The target is an FeS cluster biogenesis domain-containing protein from unclassified Chloroflexota, or possibly one domain of it. The binding site lies mostly on its strands, where nonpolar residues are bordered by charged ones.

Target sequence: MTISIDNKTETLVTITDEALEQLKQILSEEEGTNLALRIFVQGSRAAMTLDDTEREGDVVMDFDGMRVLVDDESAPYLAGAVISYQNTLMERGFVIENANLPQSGGGCCGGSCGCGGH

Starting minibinder, 63 residues: SIRLRPFKLEGGVPFFATYDDDDWPEFALDVFRNLYERAKSPKTKRRIAKARRDFKRYIAENQ

The predicted pose of the binder on its target:
Amino acid sequence: MTISIDNKTETLVTITDEALEQLKQILSEEEGTNLALRIFVQGSRAAMTLDDTEREGDVVMDFDGMRVLVDDESAPYLAGAVISYQNTLMERGFVIENANLPQSGGGCCGGSCGCGGH
Amino acid sequence: SIRLRPFKLEGGVPFFATYDDDDWPEFALDVFRNLYERAKSPKTKRRIAKARRDFKRYIAENQ
């Protein structure tokens, strides 16, 4: 249950330089002094928002002074994940890649069955 | 891979969420509810409540 692996910075996820810059810019524009990035992941769905409150069981990470909070239910989905930023003419946003994440809509074999189940 | 898109919520906190199917609004609302119920600070509760309200308005305007 405890995440104690030694990655580069003792962190659950890896954030690319471009993604980190974008996130730090966003936090700097907000009025607040202890804002952190909170990430939720359940299955193939994810959300990120700002939070200034740590909860019991949260995984807390630091990326160049930016705190990242991951709920204990989300942490297994994010273990070893890479967060990157896409800035293309058609899409702008963050992408989370992890071998453990389900790819709904990507595979034809299990997509229909999986969608109906949960 | 999971793709998260930014949603501009007026007067609220930045919010990024999966945008790929019909039930993503329900997922986002559950996230806001969970955050609100677990938040300890009145300041944080107000931020979450505002973000939830702005998100509901965004959904209504995009239906």
């Amino acid at each position: 249950m405890t995440i104690s692996i030694d990655n580069k910075t003792e962190t659950l996820v890896t954030i690319t330089d471009e993604a980190l810059e974008q996130l730090k810019q966003i936090l700097s524009e907000e009025e607040g002094t202890n804002l952190a990035l909170r990430i939720f992941v359940q299955g193939s769905r994810a959300a990120m928002t700002l939070d200034d409150t740590e909860r019991e069981g949260d995984v807390v990470m630091d990326f160049d002074g930016m705190r990242v909070l991951v709920d204990d239910e989300s942490a297994p989905y994010l273990a070893g994940a890479v967060i990157s930023y896409q800035n293309t003419l058609m899409e702008r946003g963050f992408v989370i890649e992890n071998a453990n994440l389900p790819q709904s809509g990507g595979g034809c074999c299990g997509g229909s069955c999986g969608c109906g189940g949960h | 891979s999971i793709r998260l898109r930014p949603f501009k919520l007026e007067g609220g906190v930045p919010f990024f969420a999966t945008y790929d199917d019909d039930d993503w609004p329900e997922f986002a609302l559950d996230v806001f509810r969970n955050l609100y119920e677990r938040a300890k600070s009145p300041k944080t509760k107000r931020r979450i409540a505002k973000a939830r309200r702005d998100f509901k308005r965004y959904i209504a305007e995009n239906q």

All structures and effects on binding described here are computed, and none has been checked by experiment.

## Mutant 1: F27Q

Binder Phe27, in the first helix, rests against target Arg45, Ala46 and Ala47. With glutamine there, predicted affinity decreases, and the starting design remains the running best. The mutant cannot be placed reliably, but a polar amide is probably a poor substitute for a ring covering two alanines.

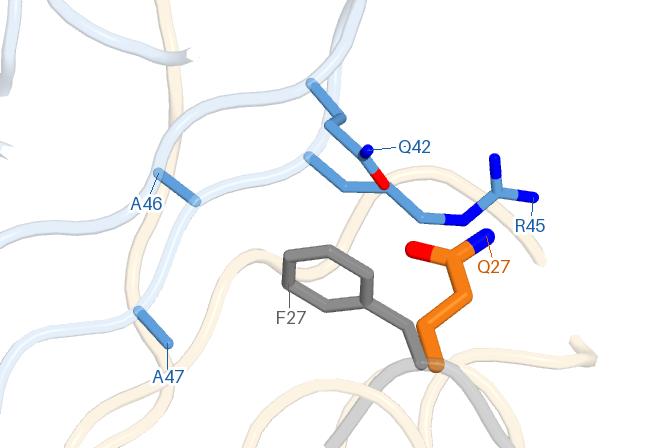
F27Q laid onto the earlier pose, with the old side chain gray, the new one orange, and target Gln42, Arg45, Ala46 and Ala47 blue. Only one of the repeated predictions is pictured each time, with dashes for its possible hydrogen bonds; the text follows the consensus of the predictions, so the two can differ.

## Mutant 2: R38H

In the same helix, binder Arg38 lies against target Arg55, pairing two positive charges. The histidine mutant scores above the start and becomes the running best. His38 keeps the contact and adds a hydrogen bond, and its mostly neutral ring likely relieves the repulsion.

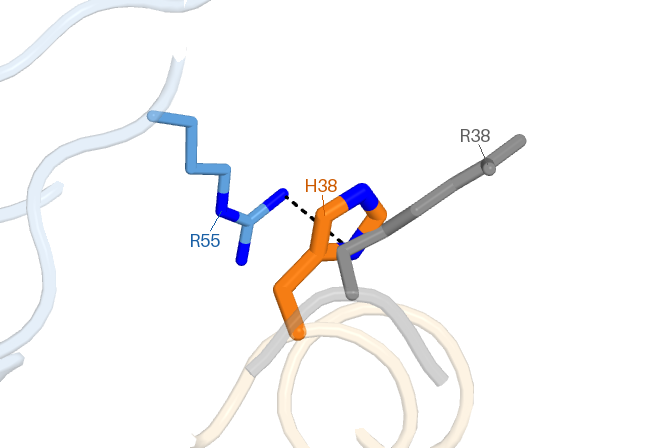
R38H beside target Arg55.

## Mutant 3: L4M, D21G

Binder Leu4 nestles among target Ala46, Ala47, Met48, Phe94 and Ile96, while binder Asp21 grazes target Ser44 and Arg45. These loop swaps leave predicted affinity about level, and neither is kept. Met4 reproduces leucine's packing and backbone hydrogen bond to target Phe94, and Gly21 seems to give up little.

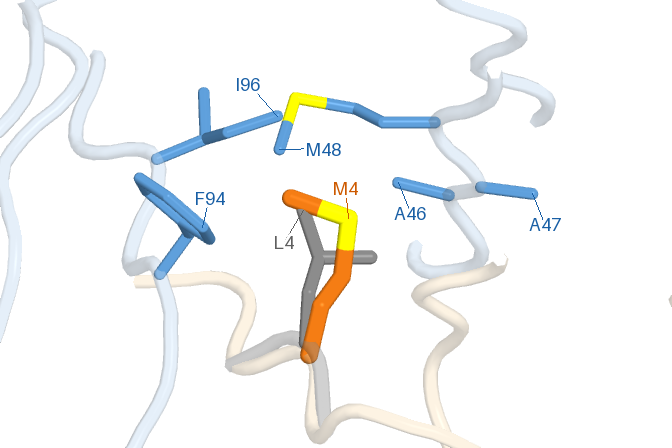
L4M among target Ala46, Ala47, Met48, Phe94 and Ile96.

## Mutant 4: P14T, T44S

Pro14, on the binder's second strand, touches target Ile26, Glu30 and Leu50, and Thr44, on its second helix, brushes target Asp52. The mutant roughly ties the running best and is set aside. Thr14 retains only the Ile26 contact, while Ser44 hydrogen-bonds to Asp52, so the changes may offset each other.

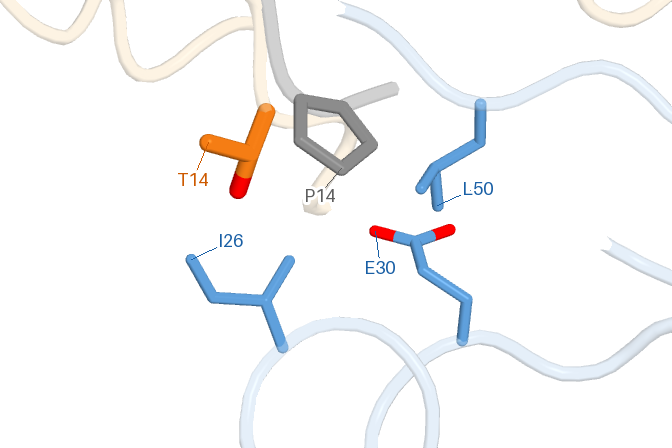
P14T near target Ile26, Glu30 and Leu50.

## Mutant 5: R3Y, R5E

Binder Arg3 and Arg5 each form a salt bridge with target Glu91. Predicted affinity hardly moves, so both arginines stay. Tyr3 leans on target Val95 and Glu5 finds no lasting partner, which suggests that the bridges are replaceable.

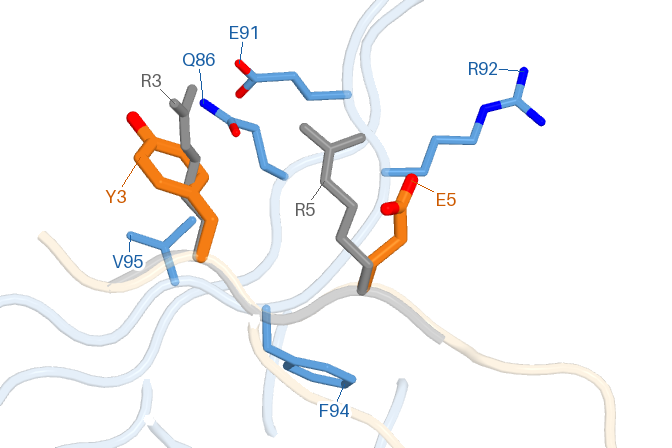
R3Y and R5E with target Gln86, Glu91, Arg92, Phe94 and Val95.

## Mutant 6: I2R, L4Q, R47K

Binder Ile2 touches target Ser44, Ala46 and Leu101, Leu4 sits in the nonpolar patch around target Met48 and Phe94, and binder Arg47 pairs with target Glu30. The result is a large predicted loss, and the swaps are discarded. No dependable pose emerges. Placing polar groups on nonpolar surface is a plausible cause, though no single swap can be blamed.

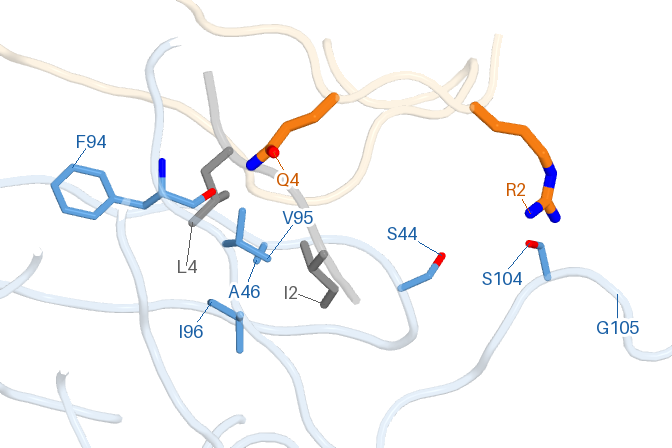
L4Q and I2R laid onto the earlier pose, near target Ser44, Ala46, Phe94 and Ile96.

## Mutant 7: F16V, N34L, L35Y

On the binder's second strand, Phe16 contacts target Ile26, Met48 and Phe94. Binder Asn34 and Leu35 meet target Phe40, with Asn34 also hydrogen-bonding to target Arg55. This mutant scores far below the running best and is dropped. Its placement is uncertain, so lost aromatic packing, a missing hydrogen bond and crowding by tyrosine all remain possible explanations.

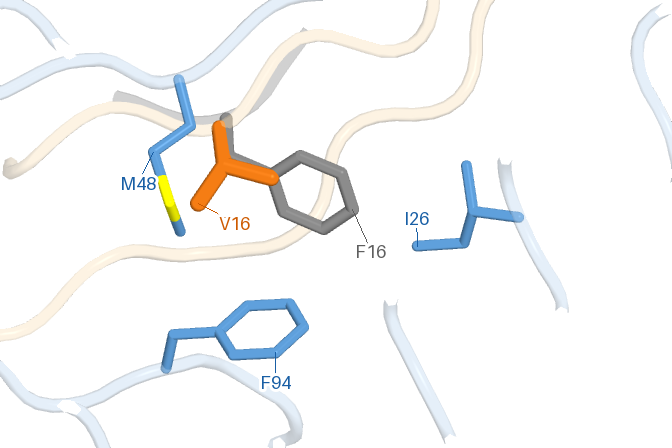
F16V with target Ile26, Met48 and Phe94.

## Mutant 8: R3F, D54S

Binder Arg3 pairs with target Glu91, whereas binder Asp54, in the second helix, has no stable target contact. Predicted affinity increases, and both swaps enter the running best. Phe3 spreads across target Gln86, Glu91, Arg92 and Gly93, although binder Leu4 loses its packing against target Phe94. Ser54 stays unengaged, making the ring's broad contact the likelier, but unproven, cause.

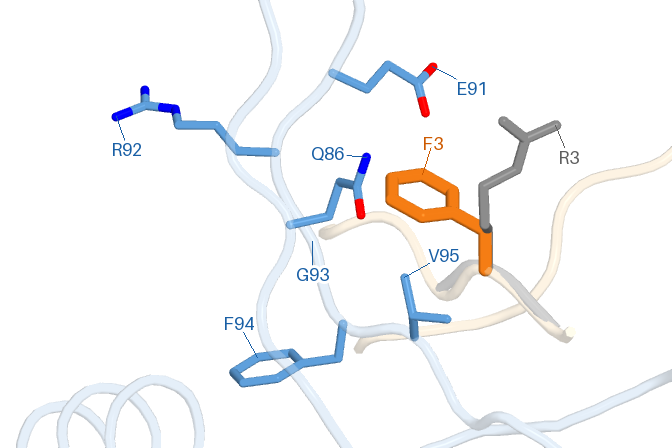
R3F near target Gln86, Glu91, Arg92 and Gly93.

## Mutant 9: K8R

Lys8, on the binder's first strand, makes no regular contact with the target. Arginine brings no appreciable predicted change and is not adopted. It comes near the similarly charged target Arg92, apparently at little cost.

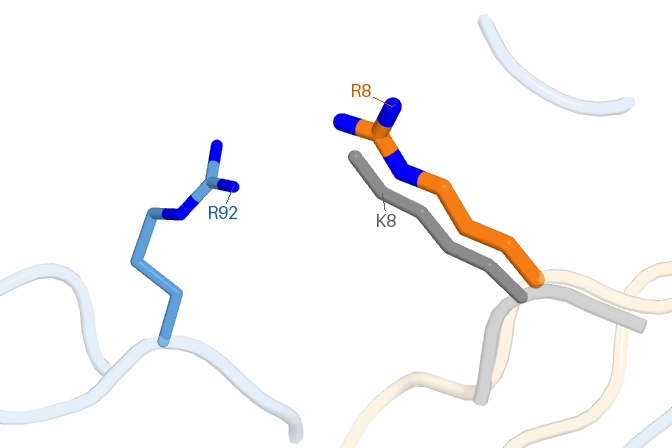
K8R and target Arg92.

## Mutant 10: P14I, F15L

Binder Pro14 contacts target Ile26, Glu30 and Leu50, and its neighbor Phe15 covers target Ala47. The mutant scores level with the running best, which stands. Ile14 keeps the Ile26 and Leu50 contacts, but Leu15 only skims the target strand. Packing elsewhere is both gained and lost, perhaps evening out.

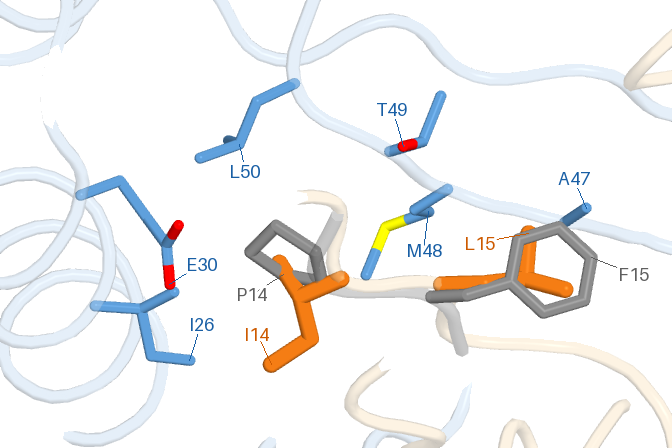
P14I and F15L with target Ile26, Glu30, Ala47 and Leu50.

## Mutant 11: F15L

Here binder Phe15, over target Ala47, is swapped alone. Predicted affinity is again essentially unchanged, and phenylalanine stays. Leu15 makes only faint contact, but binder Leu4 regains target Phe94 and binder Leu35 reaches target Asp51, which may compensate.

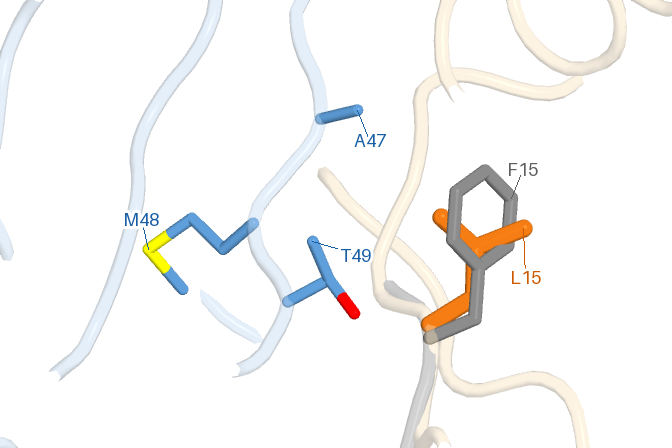
F15L beside target Ala47, Met48 and Thr49.

## Mutant 12: I2G, A17L

Binder Ile2 touches target Ser44 and shares a backbone hydrogen bond with target Ile96, while binder Ala17 faces target Ala47. There is neither a predicted gain nor a loss, and the swaps are left behind. Gly2 preserves the backbone bond, suggesting that the isoleucine side chain adds little. Leu17, despite its size, scarcely meets the target.

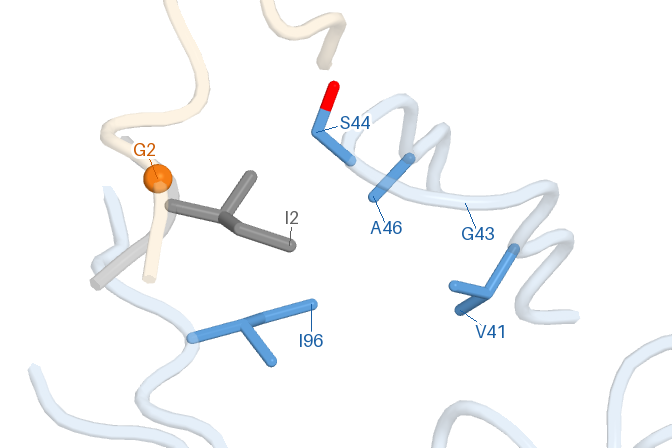
I2G near target Ser44, Ala46 and Ile96.

## Mutant 13: I2P, K8R, N34D

Binder Ile2 lies against target Ser44, Lys8 is unengaged, and Asn34 touches target Phe40 and hydrogen-bonds to target Arg55. Together the swaps give a predicted gain and a new running best. Pro2 settles against target Val95 and Glu97 with its backbone bond intact, Asp34 forms a salt bridge with Arg55, and Arg8 has no steady partner. Charge pairing and a stiffer loop could both contribute.

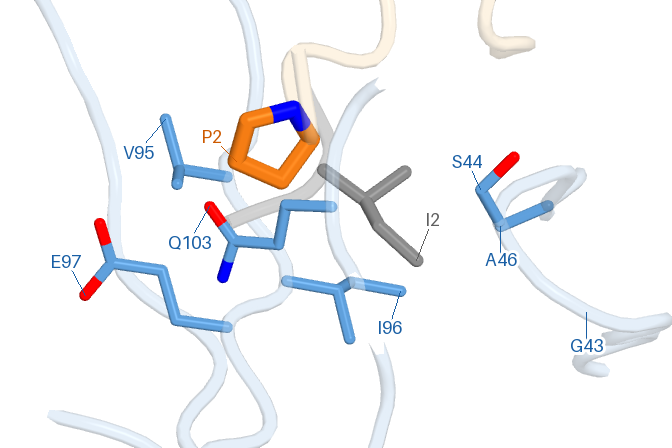
I2P with target Ser44, Val95, Ile96 and Glu97.

## Mutant 14: P2I, F3Y, H38K

Binder Pro2 meets target Val95 and Glu97, Phe3 covers the patch around target Glu91, and His38 hydrogen-bonds to target Arg55. Predicted affinity decreases, so the running best holds. Ile2 returns to target Ser44, Tyr3 packs only against target Gly93, and Lys38 puts positive charge back beside Arg55. Repulsion would agree with mutant 2, though the altered loop packing may also matter.

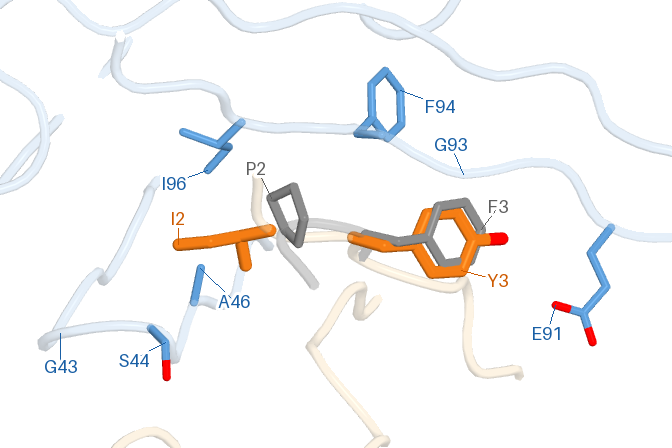
F3Y and P2I near target Ser44, Glu91, Gly93 and Ile96.

## Mutant 15: P14I, A17V

Along the binder's second strand, Pro14 touches target Ile26, Glu30 and Leu50, and Ala17 touches target Ala47. This mutant scores above the running best and replaces it. Ile14 retains Ile26 and a backbone hydrogen bond to target Thr49, while Val17 stays on Ala47. The contacts do not readily explain the gain. Both residues are beta-branched and may stabilize the strand, although P14I brings no gain alongside F15L in mutant 10.

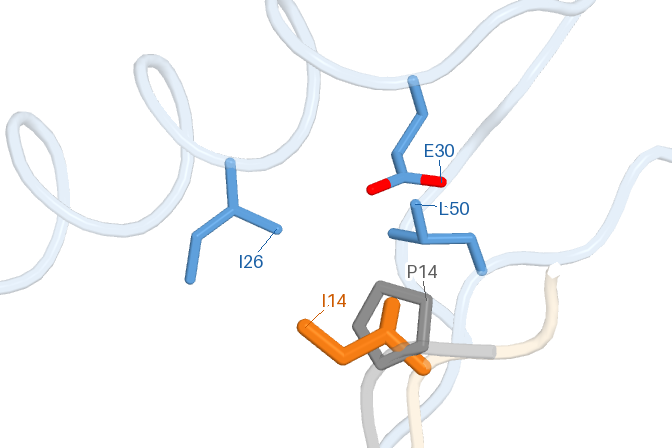
P14I beside target Ile26, Glu30 and Leu50.

## Mutant 16: L4F, F15D

Binder Leu4 now sits among target Ala47, Met48, Val95 and Ile96, and binder Phe15 also touches Ala47. Predicted affinity decreases sharply, and neither swap is retained. The pose shifts: Phe4 lies on target Phe94 and Val95, Asp15 bonds to the target backbone, and binder positions 2 and 4 lose their backbone hydrogen bonds. Extra bulk, a new charge on nonpolar surface, or both may force the rearrangement.

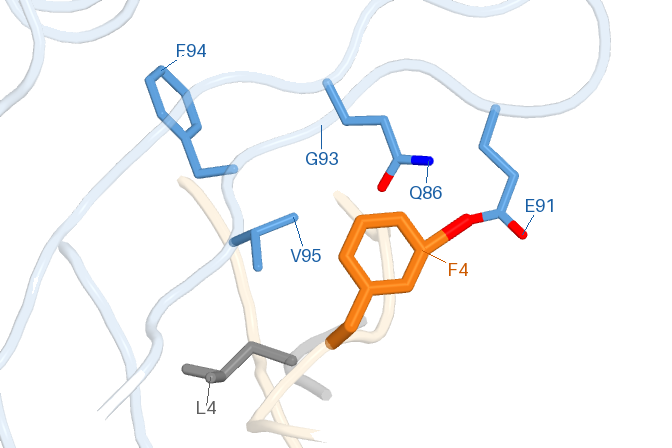
L4F, with the old binder laid onto the new pose, near target Gly93, Phe94 and Val95.

## Mutant 17: F15L, T18A, K43A

Binder Phe15 covers target Ala47, loop residue Thr18 hydrogen-bonds to target Ala46 through both backbone and side chain, and binder Lys43 has no consistent contact. A predicted loss follows, leaving the running best in place. Leu15 makes only glancing contact, Ala18 and Ala43 make none that persists, and binder Pro2 loses its bond to target Ile96. Removing threonine's hydroxyl plausibly contributes.

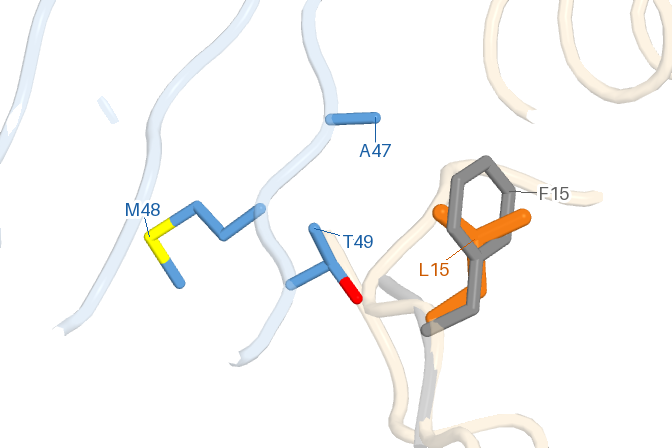
F15L with target Ala47, Met48 and Thr49.

## Mutant 18: F15L, R52I

Binder Phe15, on target Ala47, is swapped along with Arg52, an unengaged residue in the binder's second helix. The mutant scores below the running best and is not kept. Ile52 gains no contact, Leu15 grazes the target, and binder Pro2 again loses its backbone bond. Since F15L alone is neutral in mutant 11, either R52I is costly or leucine suits the current design less well.

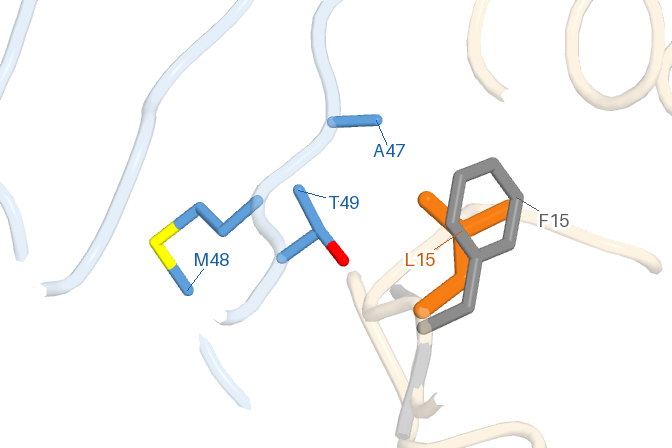
F15L next to target Ala47, Met48 and Thr49.

## Mutant 19: F15Y, D21G

Binder Phe15 rests on target Ala47, and binder Asp21 now forms a salt bridge with target Arg45. The predicted loss is large, and both swaps are rejected. Tyr15 contacts target Ile26 and pairs with the backbone of target Met48, Gly21 gives up the bridge, and binder Ile14 loses its bond to target Thr49. The strand may have slipped. D21G is tolerated in mutant 3, but there it has no bridge to lose.

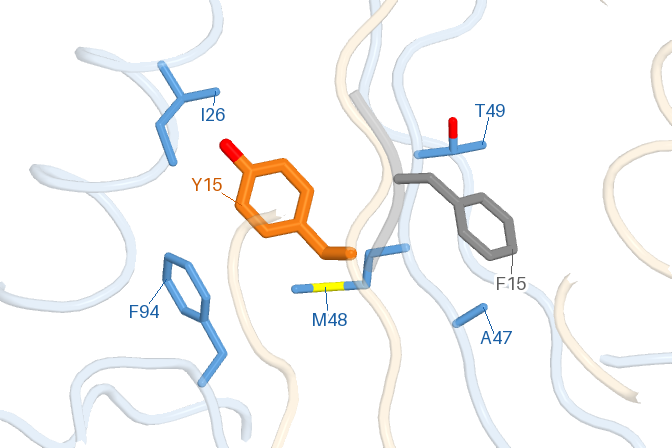
F15Y among target Ile26, Ala47, Met48, Thr49 and Phe94.

## The resulting design

The best design overall is mutant 15, which scores far above the start and has a confidently predicted interface. It carries I2P, R3F, K8R, P14I, A17V, N34D, H38 from R38H, and D54S.

Final sequence: SPFLRPFRLEGGVIFFVTYDDDDWPEFALDVFRDLYEHAKSPKTKRRIAKARRSFKRYIAENQ

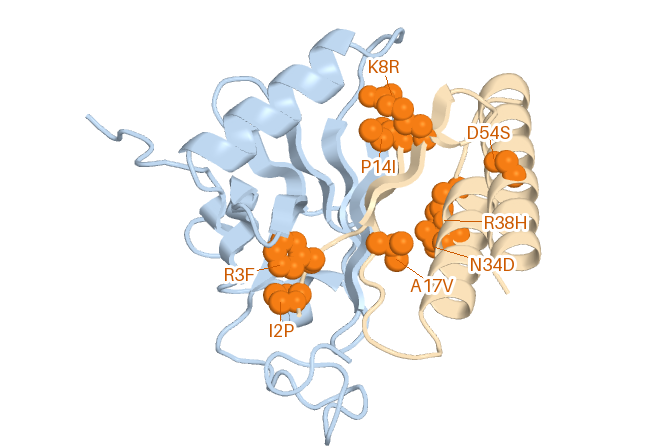
The final complex, with the target pale blue, the binder pale orange and side chains that differ from the start as orange spheres.

The predictions favor a binder that hydrogen-bonds to the target's strand backbones, here through positions 2, 4, 16 and 18, and covers the adjoining nonpolar surface. That means aromatic rings at binder positions 16 and 27, leucine or methionine at 4, and probably phenylalanine at 15 and threonine at 18. Binder Pro2, Phe3, Ile14 and Val17 accompany predicted gains, though each arrives with other swaps.

Around that core, the models prefer partners suited to the target's arginines: binder Asp34 and His38 for target Arg55, and binder Asp21 and Asp23 for target Arg45. They disfavor positive charge at binder position 38 and glutamine at 27. On the less direct evidence of combined swaps, they also argue against polar or aromatic residues at 4, aspartate or tyrosine at 15, and smaller side chains at 16 and 18.